# A nanobody against the KLRG1 lectin-like domain, change by change

The surface our binder covers is a patch on killer cell lectin-like receptor subfamily G member 1, or KLRG1, an inhibitory receptor on T cells and natural killer cells. The patch combines a charged stretch near the start of the chain, a strand with exposed aromatic residues, and a greasy helix end that runs into a loop. Structures and outcomes alike are computed, not measured in any experiment.

Here is the target domain: CPDRWMKYGNHCYYFSVEEKDWNSSLEFCLARDSHLLVITDNQEMSLLQVFLSEAFSWIGLRNNSGWRWEDGSPLNFSRISSNSFVQTCGAINKNGLQASSCEVPLHWVCKK

And here is the starting nanobody, numbered sequentially along the chain: EVQLVESGGGLVQAGGSLRLSCVASGIPIRKNTLAWYRQPPGNERDWVATINSSGTVEADSVKGRFTVSRDNAKNTLYLQMNSLEPEDTATYYCWDMQNDIWGQGTLVTVSS

In silico complex, binder last:
Amino acid sequence: CPDRWMKYGNHCYYFSVEEKDWNSSLEFCLARDSHLLVITDNQEMSLLQVFLSEAFSWIGLRNNSGWRWEDGSPLNFSRISSNSFVQTCGAINKNGLQASSCEVPLHWVCKK
Amino acid sequence: EVQLVESGGGLVQAGGSLRLSCVASGIPIRKNTLAWYRQPPGNERDWVATINSSGTVEADSVKGRFTVSRDNAKNTLYLQMNSLEPEDTATYYCWDMQNDIWGQGTLVTVSS
Repeated sequence: CPDRWMKYGNHCYYFSVEEKDWNSSLEFCLARDSHLLVITDNQEMSLLQVFLSEAFSWIGLRNNSGWRWEDGSPLNFSRISSNSFVQTCGAINKNGLQASSCEVPLHWVCKK
Repeated sequence: EVQLVESGGGLVQAGGSLRLSCVASGIPIRKNTLAWYRQPPGNERDWVATINSSGTVEADSVKGRFTVSRDNAKNTLYLQMNSLEPEDTATYYCWDMQNDIWGQGTLVTVSS
């Protein structure tokens, strides 16, 4: 894995210290040959939550006529909390998934 | 000001054990995500283990041999290293994720 990245299983993860909006977070990950985190199942989610704090981090999850990961797969193993229909980008913290407005600066997680 | 100071490194024979300490000042460690990384000579820093309020996770390469823990009363993070191998030779760093602060490192050399 690149310097500072966390190797877990067959993947490399980057947990940012900085905050960016969702699109800028995606661009950061793409520039490093990675993508915003796509979580494959509850087991991966539970393990990754140990690395997280109460602060939310952007992940590769968006609501475009249903919540979908950026690889195209649907969100089907967990619920996501939402306070408003305009909250179309997904974030995660140690407690679970949360919808937020895509312009809000948050930490982010890259996976490759 | 926030400071992290590692100690406990040294020369040890393969199969031996060491316990590293990371003393934090300026922050209470119980609220933060703290990690051990190691940098083998001439290589990138590799993630070793993480601890936060939710629990601990160790890298696959050290699972079962290394254990991360903390003593909140002493504001100290520990890394217990057992069954050491020459491949464990590295400078070991502690890292505070919230403040993005690294210690200066402690050298561990494992001889055959």

In the starting model, the binder's framework holds the charged end. Arg45 forms a salt bridge with target Asp3, Glu44 sits against the same residue, and the Tyr37 side chain hydrogen-bonds to the backbone of target Arg4. Trp47 covers target Met6, Tyr8 and Phe51, while Asp60 hydrogen-bonds to the backbone of Gly9. From CDR2, Thr50 touches Phe51, Val57 lies on Tyr8, Val50 and Phe51, and the Asn52 side chain hydrogen-bonds to the backbone of Val50 and Leu52. From CDR3, Trp95 meets Arg4, Met97 meets Phe15 and Asp100 meets Val17. Each design below changes the running best.

1. The first design makes two changes in CDR1, T33V and L34M. Together they are strongly favored by the calculation, and both are carried forward. Thr33 only grazes target Phe51 and Leu52; Val33 rests firmly on both and on Ser53. Position 34 has no steady target contact before or after. Nearby, binder Thr50 now also reaches target Val50, and Asn52 adds a hydrogen bond to the backbone of Gln49. A likely reason is that valine, less polar than threonine, suits this greasy surface, though the pair is not separated.

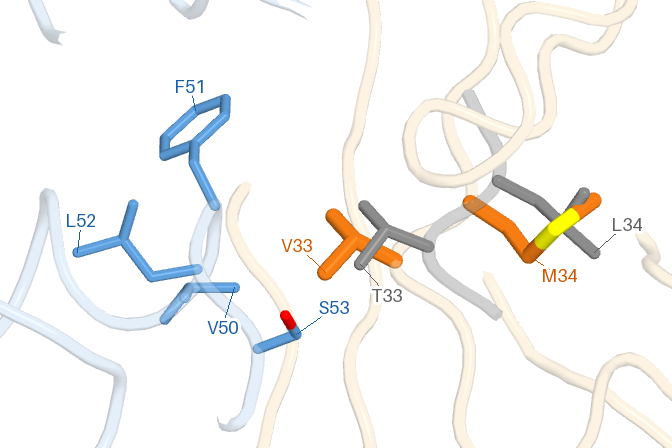
T33V and L34M beside target Val50, Phe51, Leu52 and Ser53, with the old side chains gray, the new ones orange and the target's residues blue. Here and below, any dashes link polar atoms that lie close in one sampled model; the text follows the consensus of the predictions, so the two can differ.

2. Next come N32R in CDR1 and V57K in CDR2. The pair is predicted to be very harmful, so the running best stays. Asn32 has no steady contact to lose, but Val57 lies against target Leu47, Val50 and Phe51. The new model settles on no reliable placement, so new contacts can't be read. My inference is that a charged lysine is poorly suited to that hydrophobic cluster.

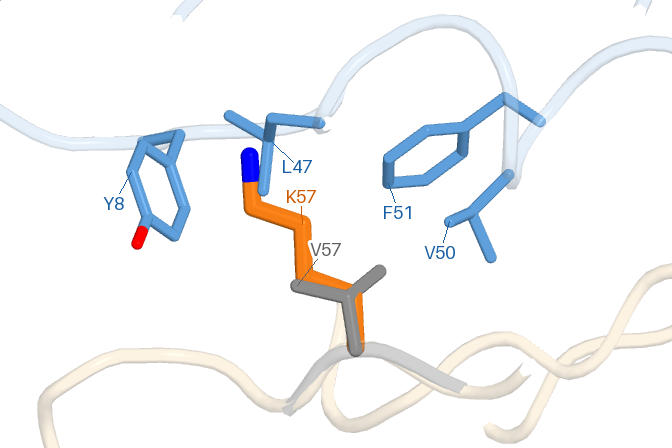
V57K, laid onto the earlier design's pose, near target Tyr8, Leu47, Val50 and Phe51.

3. This design pairs G55A in CDR2 with D100W in CDR3. The modelled interaction gets much weaker, and neither change is kept. Gly55 just grazes target Val50, whereas Asp100 sits on target Val17. With the changes, the binder's position becomes uncertain. Tryptophan is far larger than aspartate and may not fit there, but the alanine came along too, so the blame is shared.

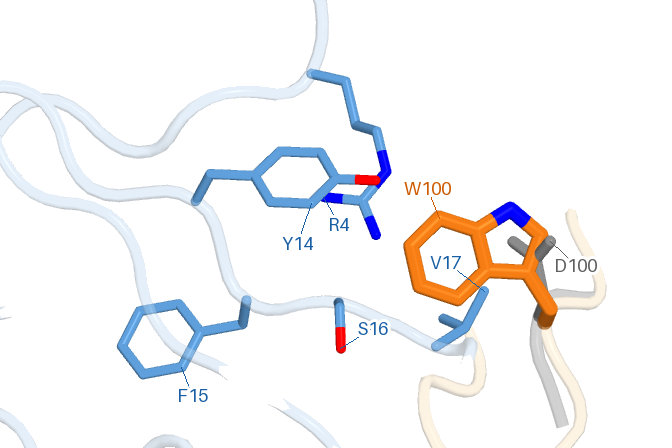
D100W, laid onto the earlier design's pose, near target Arg4, Tyr14, Phe15, Ser16 and Val17.

4. Now two CDR2 changes, N52L and V57N. They are strongly disfavored by the calculation, and the running best holds. The Asn52 side chain hydrogen-bonds to the backbone of target Gln49, Val50 and Leu52; leucine cannot make such bonds. Val57 gives a hydrophobic contact with Leu47, Val50 and Phe51, where asparagine is polar. The pair thus puts a greasy residue where polarity is used and a polar one where grease is used, which plausibly explains why the docking is no longer well defined.

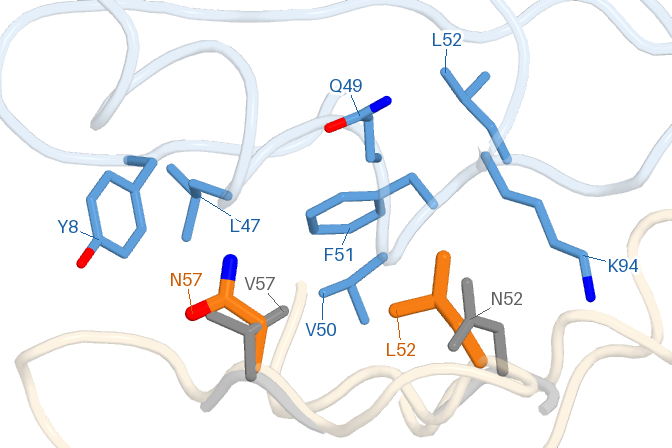
N52L and V57N, laid onto the earlier design's pose, near target Tyr8, Leu47, Gln49, Val50, Phe51, Leu52 and Lys94.

5. Here V33T restores the original CDR1 residue, and M97L alters CDR3. The result is predicted to be badly harmful, and we keep what we had. Val33 had been resting on target Phe51, Leu52 and Ser53, and Met97 on Phe15. No dependable arrangement comes back from the model. Threonine's added polarity may cost something at position 33, but leucine is also hydrophobic, so the contacts don't say why M97L would hurt, or whether it does.

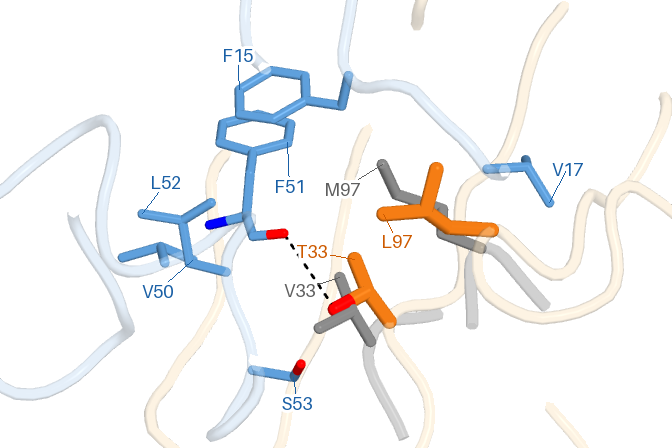
V33T and M97L near target Phe15, Val17, Val50, Phe51, Leu52 and Ser53.

6. V33T appears again, this time with Q98L in CDR3. Again the modelled interaction weakens greatly, and the running best is unchanged. Beyond the Val33 contacts just described, this design gives up Gln98, which hydrogen-bonds to target Ser53. Leucine's side chain has no group for that bond, a plausible part of the loss. The predicted placement is unreliable, and the two effects can't be told apart.

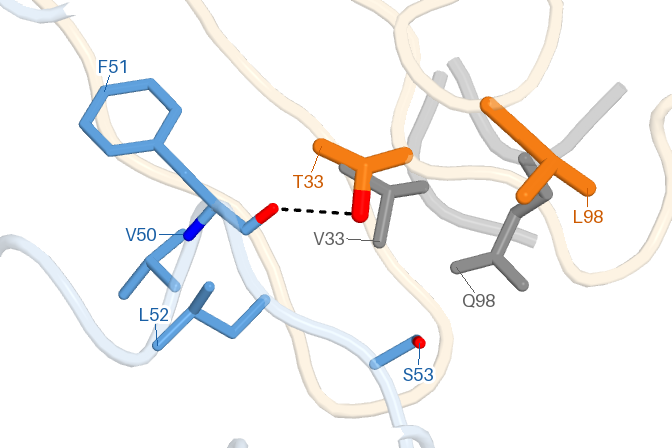
V33T and Q98L near target Val50, Phe51, Leu52 and Ser53.

7. The changes are T50V in CDR2 and M97W in CDR3. This design is strongly disfavored by the calculation and is set aside. In the running best, Thr50 touches target Val50 and Phe51, and Met97 touches Phe15. Here the binder docks elsewhere: its Val50 meets target Leu30, while Trp97 lies on Ser34, His35, Val38 and Lys111 and hydrogen-bonds to the backbone of Lys111. Tryptophan's bulk may disfavor the original placement. Plenty of new contacts, then, do not guarantee a better prediction.

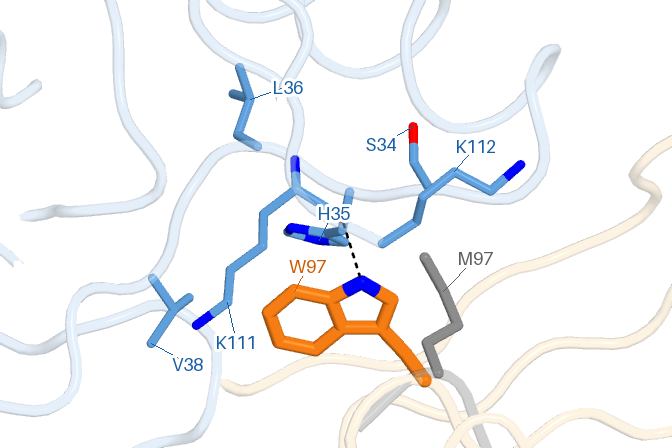
M97W near target Ser34, His35, Leu36, Val38, Lys111 and Lys112, with the old binder laid onto the new pose.

8. Two neighbors in CDR2 change, S54T and G55D. Together they are predicted to be helpful, and both join the running best. Ser54 grazes target Lys94, and Thr54 has no steady contact. Asp55, however, settles against target Val50, which Gly55 barely reached. There are costs: Val33 loses Leu52, Thr50 loses Val50, and Asn52 loses its bond to the Gln49 backbone. The contact list alone doesn't explain the net gain.

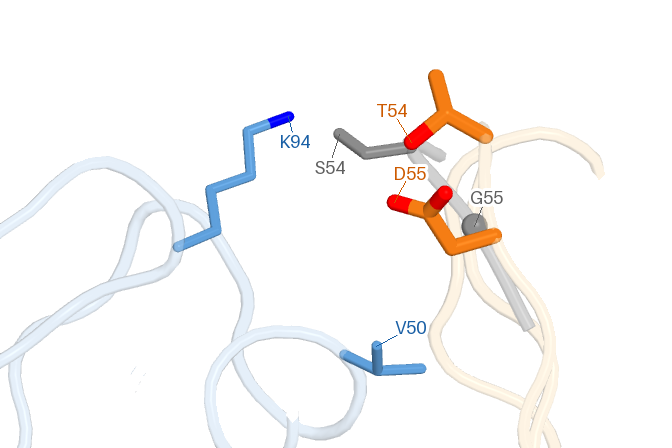
S54T and G55D near target Val50 and Lys94.

9. Next, V33Q in CDR1 and N52V in CDR2. The pair is predicted to be severely harmful, so nothing is carried forward. Val33 now rests on target Phe51, and the Asn52 side chain hydrogen-bonds to the backbone of Val50 while also touching that residue. Glutamine brings polarity to the greasy contact, and valine cannot replace the hydrogen bond. That double mismatch is a reasonable inference, though the model offers no trustworthy new pose to check it against.

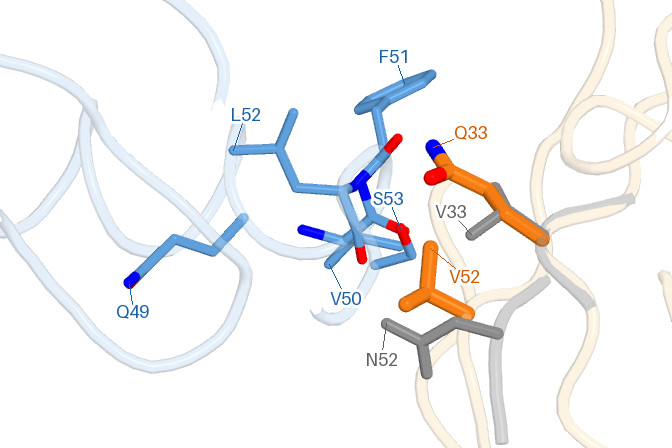
V33Q and N52V, laid onto the earlier design's pose, near target Gln49, Val50, Phe51, Leu52 and Ser53.

10. This design has D55N in CDR2 and D100I in CDR3. The modelled interaction becomes much weaker, and the running best stands. Asp55 touches target Val50 and Asp100 touches Val17. Both changes remove a negative charge, which may matter, yet neither aspartate has a listed partner of opposite charge. Where the changed binder would sit is left unresolved.

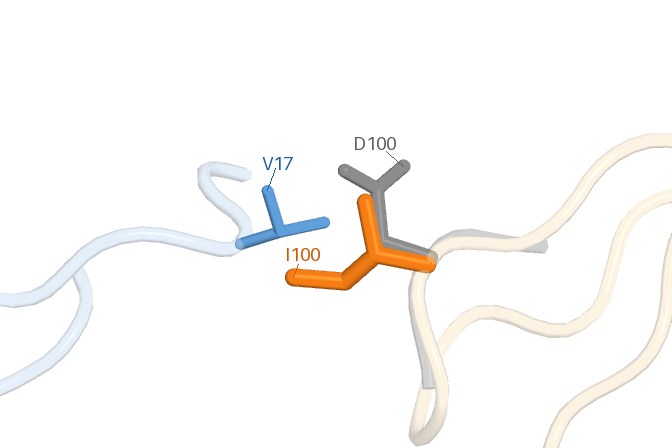
D100I, laid onto the earlier design's pose, near target Val17.

11. D55N returns, now beside V33M. Once more the calculation strongly disfavors the design, and it is dropped. Val33 sits on target Phe51, and Asp55 on Val50. Methionine is still hydrophobic but longer and more flexible, so its shape may fit less well. Asparagine is almost the same size as aspartate but uncharged. With no clear docking, we cannot say which change matters more.

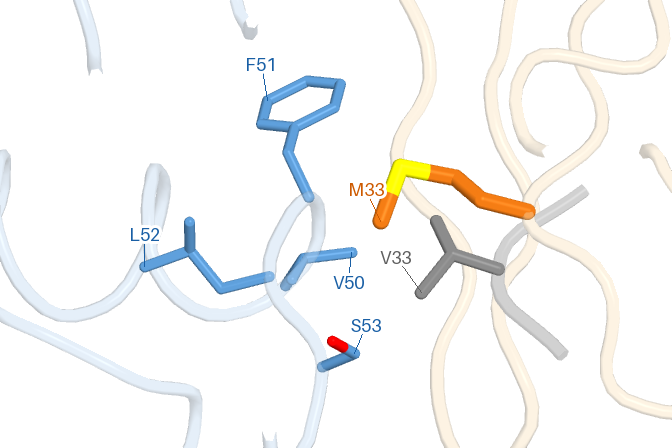
V33M near target Val50, Phe51, Leu52 and Ser53.

12. Two modest-looking CDR2 changes follow, T50S and E58Q. They are predicted to be very harmful, and the running best remains. Thr50 touches target Phe51, and serine has one methyl group fewer to offer. Glu58 only brushes target Tyr8, and glutamine removes its charge. Those losses look small beside the size of the drop, and the model's unsettled placement gives no further explanation.

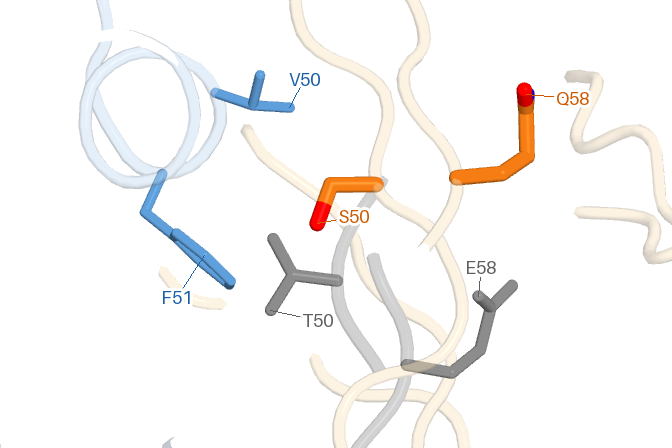
T50S and E58Q near target Val50 and Phe51.

13. Here N52Q in CDR2 meets D100G in CDR3. The modelled interaction weakens sharply, and both changes are left behind. Glutamine keeps the amide of Asn52 but is longer, so it may not reach the backbone of target Val50 in the same way. Glycine has no side chain with which to cover Val17. Either could contribute, and the predicted complex is too uncertain to decide.

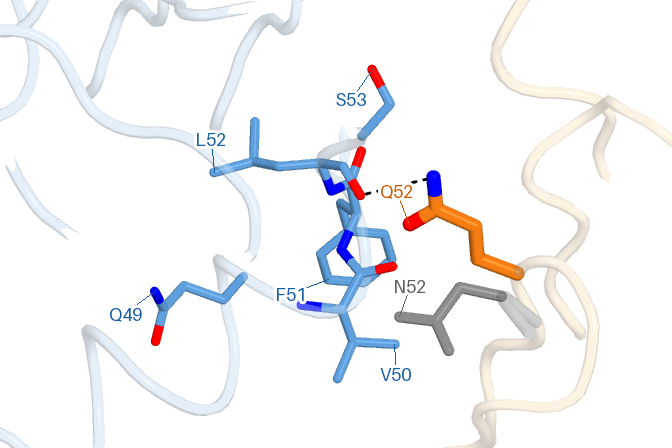
N52Q near target Gln49, Val50, Phe51, Leu52 and Ser53.

14. The changes are P28I in CDR1 and S53G in CDR2. This design is favored by the calculation, and both changes are carried forward. Neither residue does much directly: position 28 has no steady contact before or after, and the binder's Ser53 merely grazes target Lys94, a touch Gly53 gives up. What does appear is a hydrogen bond from the unchanged Asn52 side chain to the backbone of target Leu52. Any effect is therefore probably indirect, and the pair stays unseparated.

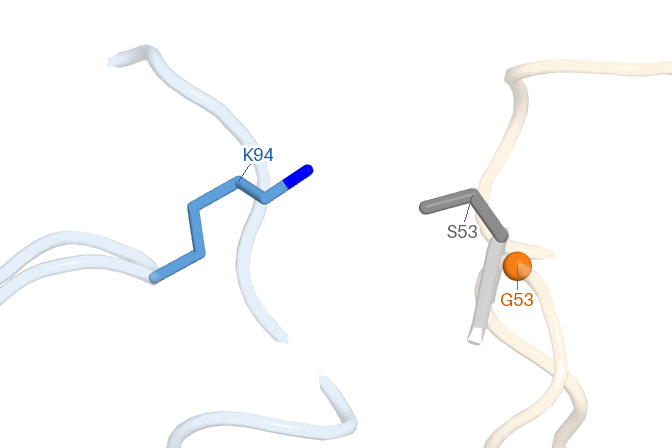
S53G near target Lys94.

15. V33I is combined with D55G, which restores the original glycine. The design is strongly disfavored by the calculation, and the running best is kept. Curiously, Ile33 touches more than Val33 did, adding target Leu52 and Ser53 to Phe51. But Gly55 barely meets Val50, Asn52 loses its bond to the Leu52 backbone, Arg45 loses a backbone-to-backbone bond with target Arg4, and Gln98 leaves Ser53. Losing the Asp55 side chain may contribute, but isoleucine isn't cleared.

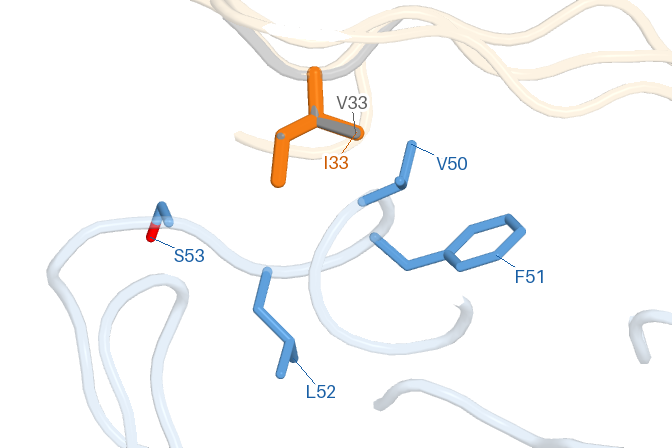
V33I near target Val50, Phe51, Leu52 and Ser53.

16. Now T50Y and D55E, both in CDR2. The pair is predicted to be highly harmful and goes no further. Thr50 touches target Phe51, and tyrosine, though aromatic, is much larger. Glutamate keeps the charge of Asp55 but is longer. Extra size at one or both sites may be the trouble; the model gives no firm pose to test that.

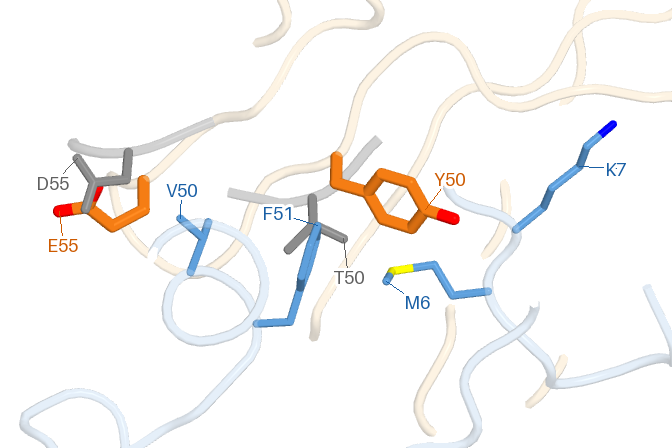
T50Y and D55E near target Met6, Lys7, Val50 and Phe51.

17. D55E returns with D100N in CDR3. The modelled interaction is again far weaker, and the running best survives. Asp55 rests on target Val50 and Asp100 on Val17. One change keeps charge and adds length; the other keeps size and removes charge. Perhaps both features count, but the complex is poorly defined and the pair can't be divided.

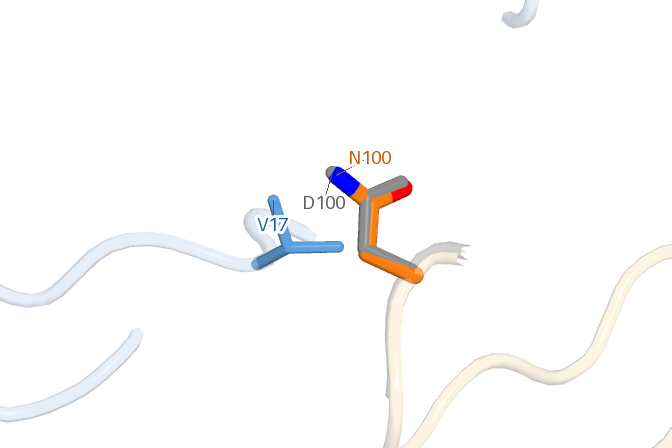
D100N, laid onto the earlier design's pose, near target Val17.

18. This design joins T50I in CDR2 to D100E in CDR3. It is strongly disfavored by the calculation, so neither change is adopted. Isoleucine is bulkier and greasier than the Thr50 that touches target Phe51. Glutamate preserves the negative charge beside Val17 but extends further. Charge alone, then, does not rescue this combination, and extra length may be a problem. No stable placement emerges.

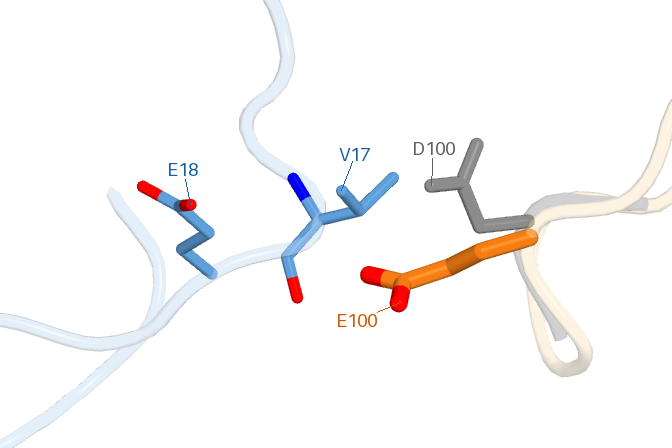
D100E, laid onto the earlier design's pose, near target Val17 and Glu18.

19. Finally, N52Q is paired with D55A, both in CDR2. The pair is predicted to be very damaging, and the running best is untouched. The Asn52 side chain bonds to the backbone of target Val50 and Leu52, and glutamine's extra length may disturb that. Alanine is smaller than Asp55 and uncharged, leaving less to cover Val50. The model again fails to fix the binder's position.

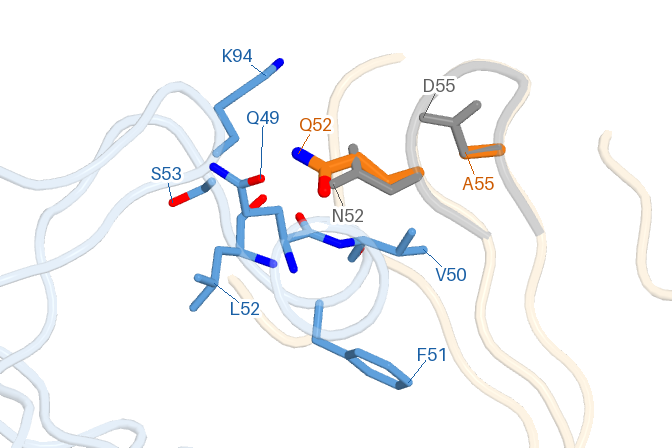
N52Q and D55A, laid onto the earlier design's pose, near target Gln49, Val50, Phe51, Leu52, Ser53 and Lys94.

The overall best is therefore the design from paragraph 14, carrying T33V, L34M, S54T, G55D, P28I and S53G. Its modelled interaction is far stronger than the start's: EVQLVESGGGLVQAGGSLRLSCVASGIIIRKNVMAWYRQPPGNERDWVATINGTDTVEADSVKGRFTVSRDNAKNTLYLQMNSLEPEDTATYYCWDMQNDIWGQGTLVTVSS

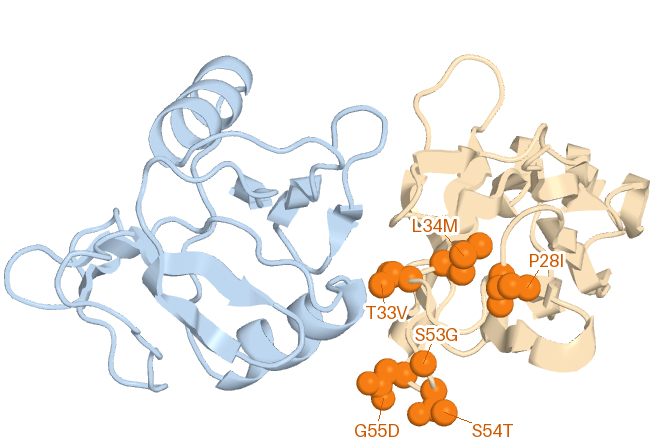
The whole final complex, with the target pale blue, the binder pale orange and the side chains that differ from the start as orange spheres.

So what does this target want from a binder? The predictions favor a compact hydrophobic residue at position 33, facing target Phe51. Valine serves in every improved design, while threonine, glutamine, methionine and isoleucine appear only in weaker combinations. Position 57 also favors a hydrophobic side chain against Leu47, Val50 and Phe51; lysine and asparagine both coincide with large losses.

Position 52 favors asparagine, whose side chain bonds to the target's backbone. Leucine and valine lack that ability, and the longer glutamine fares no better in two pairings. At position 50, threonine outlasts valine, serine, tyrosine and isoleucine, so small shifts in size or polarity there deserve caution.

Aspartate is favored at 55 and 100, though the reason is unclear. Neither asparagine nor glutamate replaces it successfully in the pairs tried, so neither size nor charge alone seems sufficient. In CDR3, Met97 against Phe15 and Gln98 beside Ser53 also look worth keeping, on thinner evidence.

The framework contacts, Arg45 with Asp3, Tyr37 with Arg4, Trp47 with the aromatic strand and Asp60 with Gly9, were never changed; keeping them is sensible but untested. Above all, every design here changes two residues at once, so these are leanings about positions, not verdicts on single changes. Testing the changes singly would sharpen them.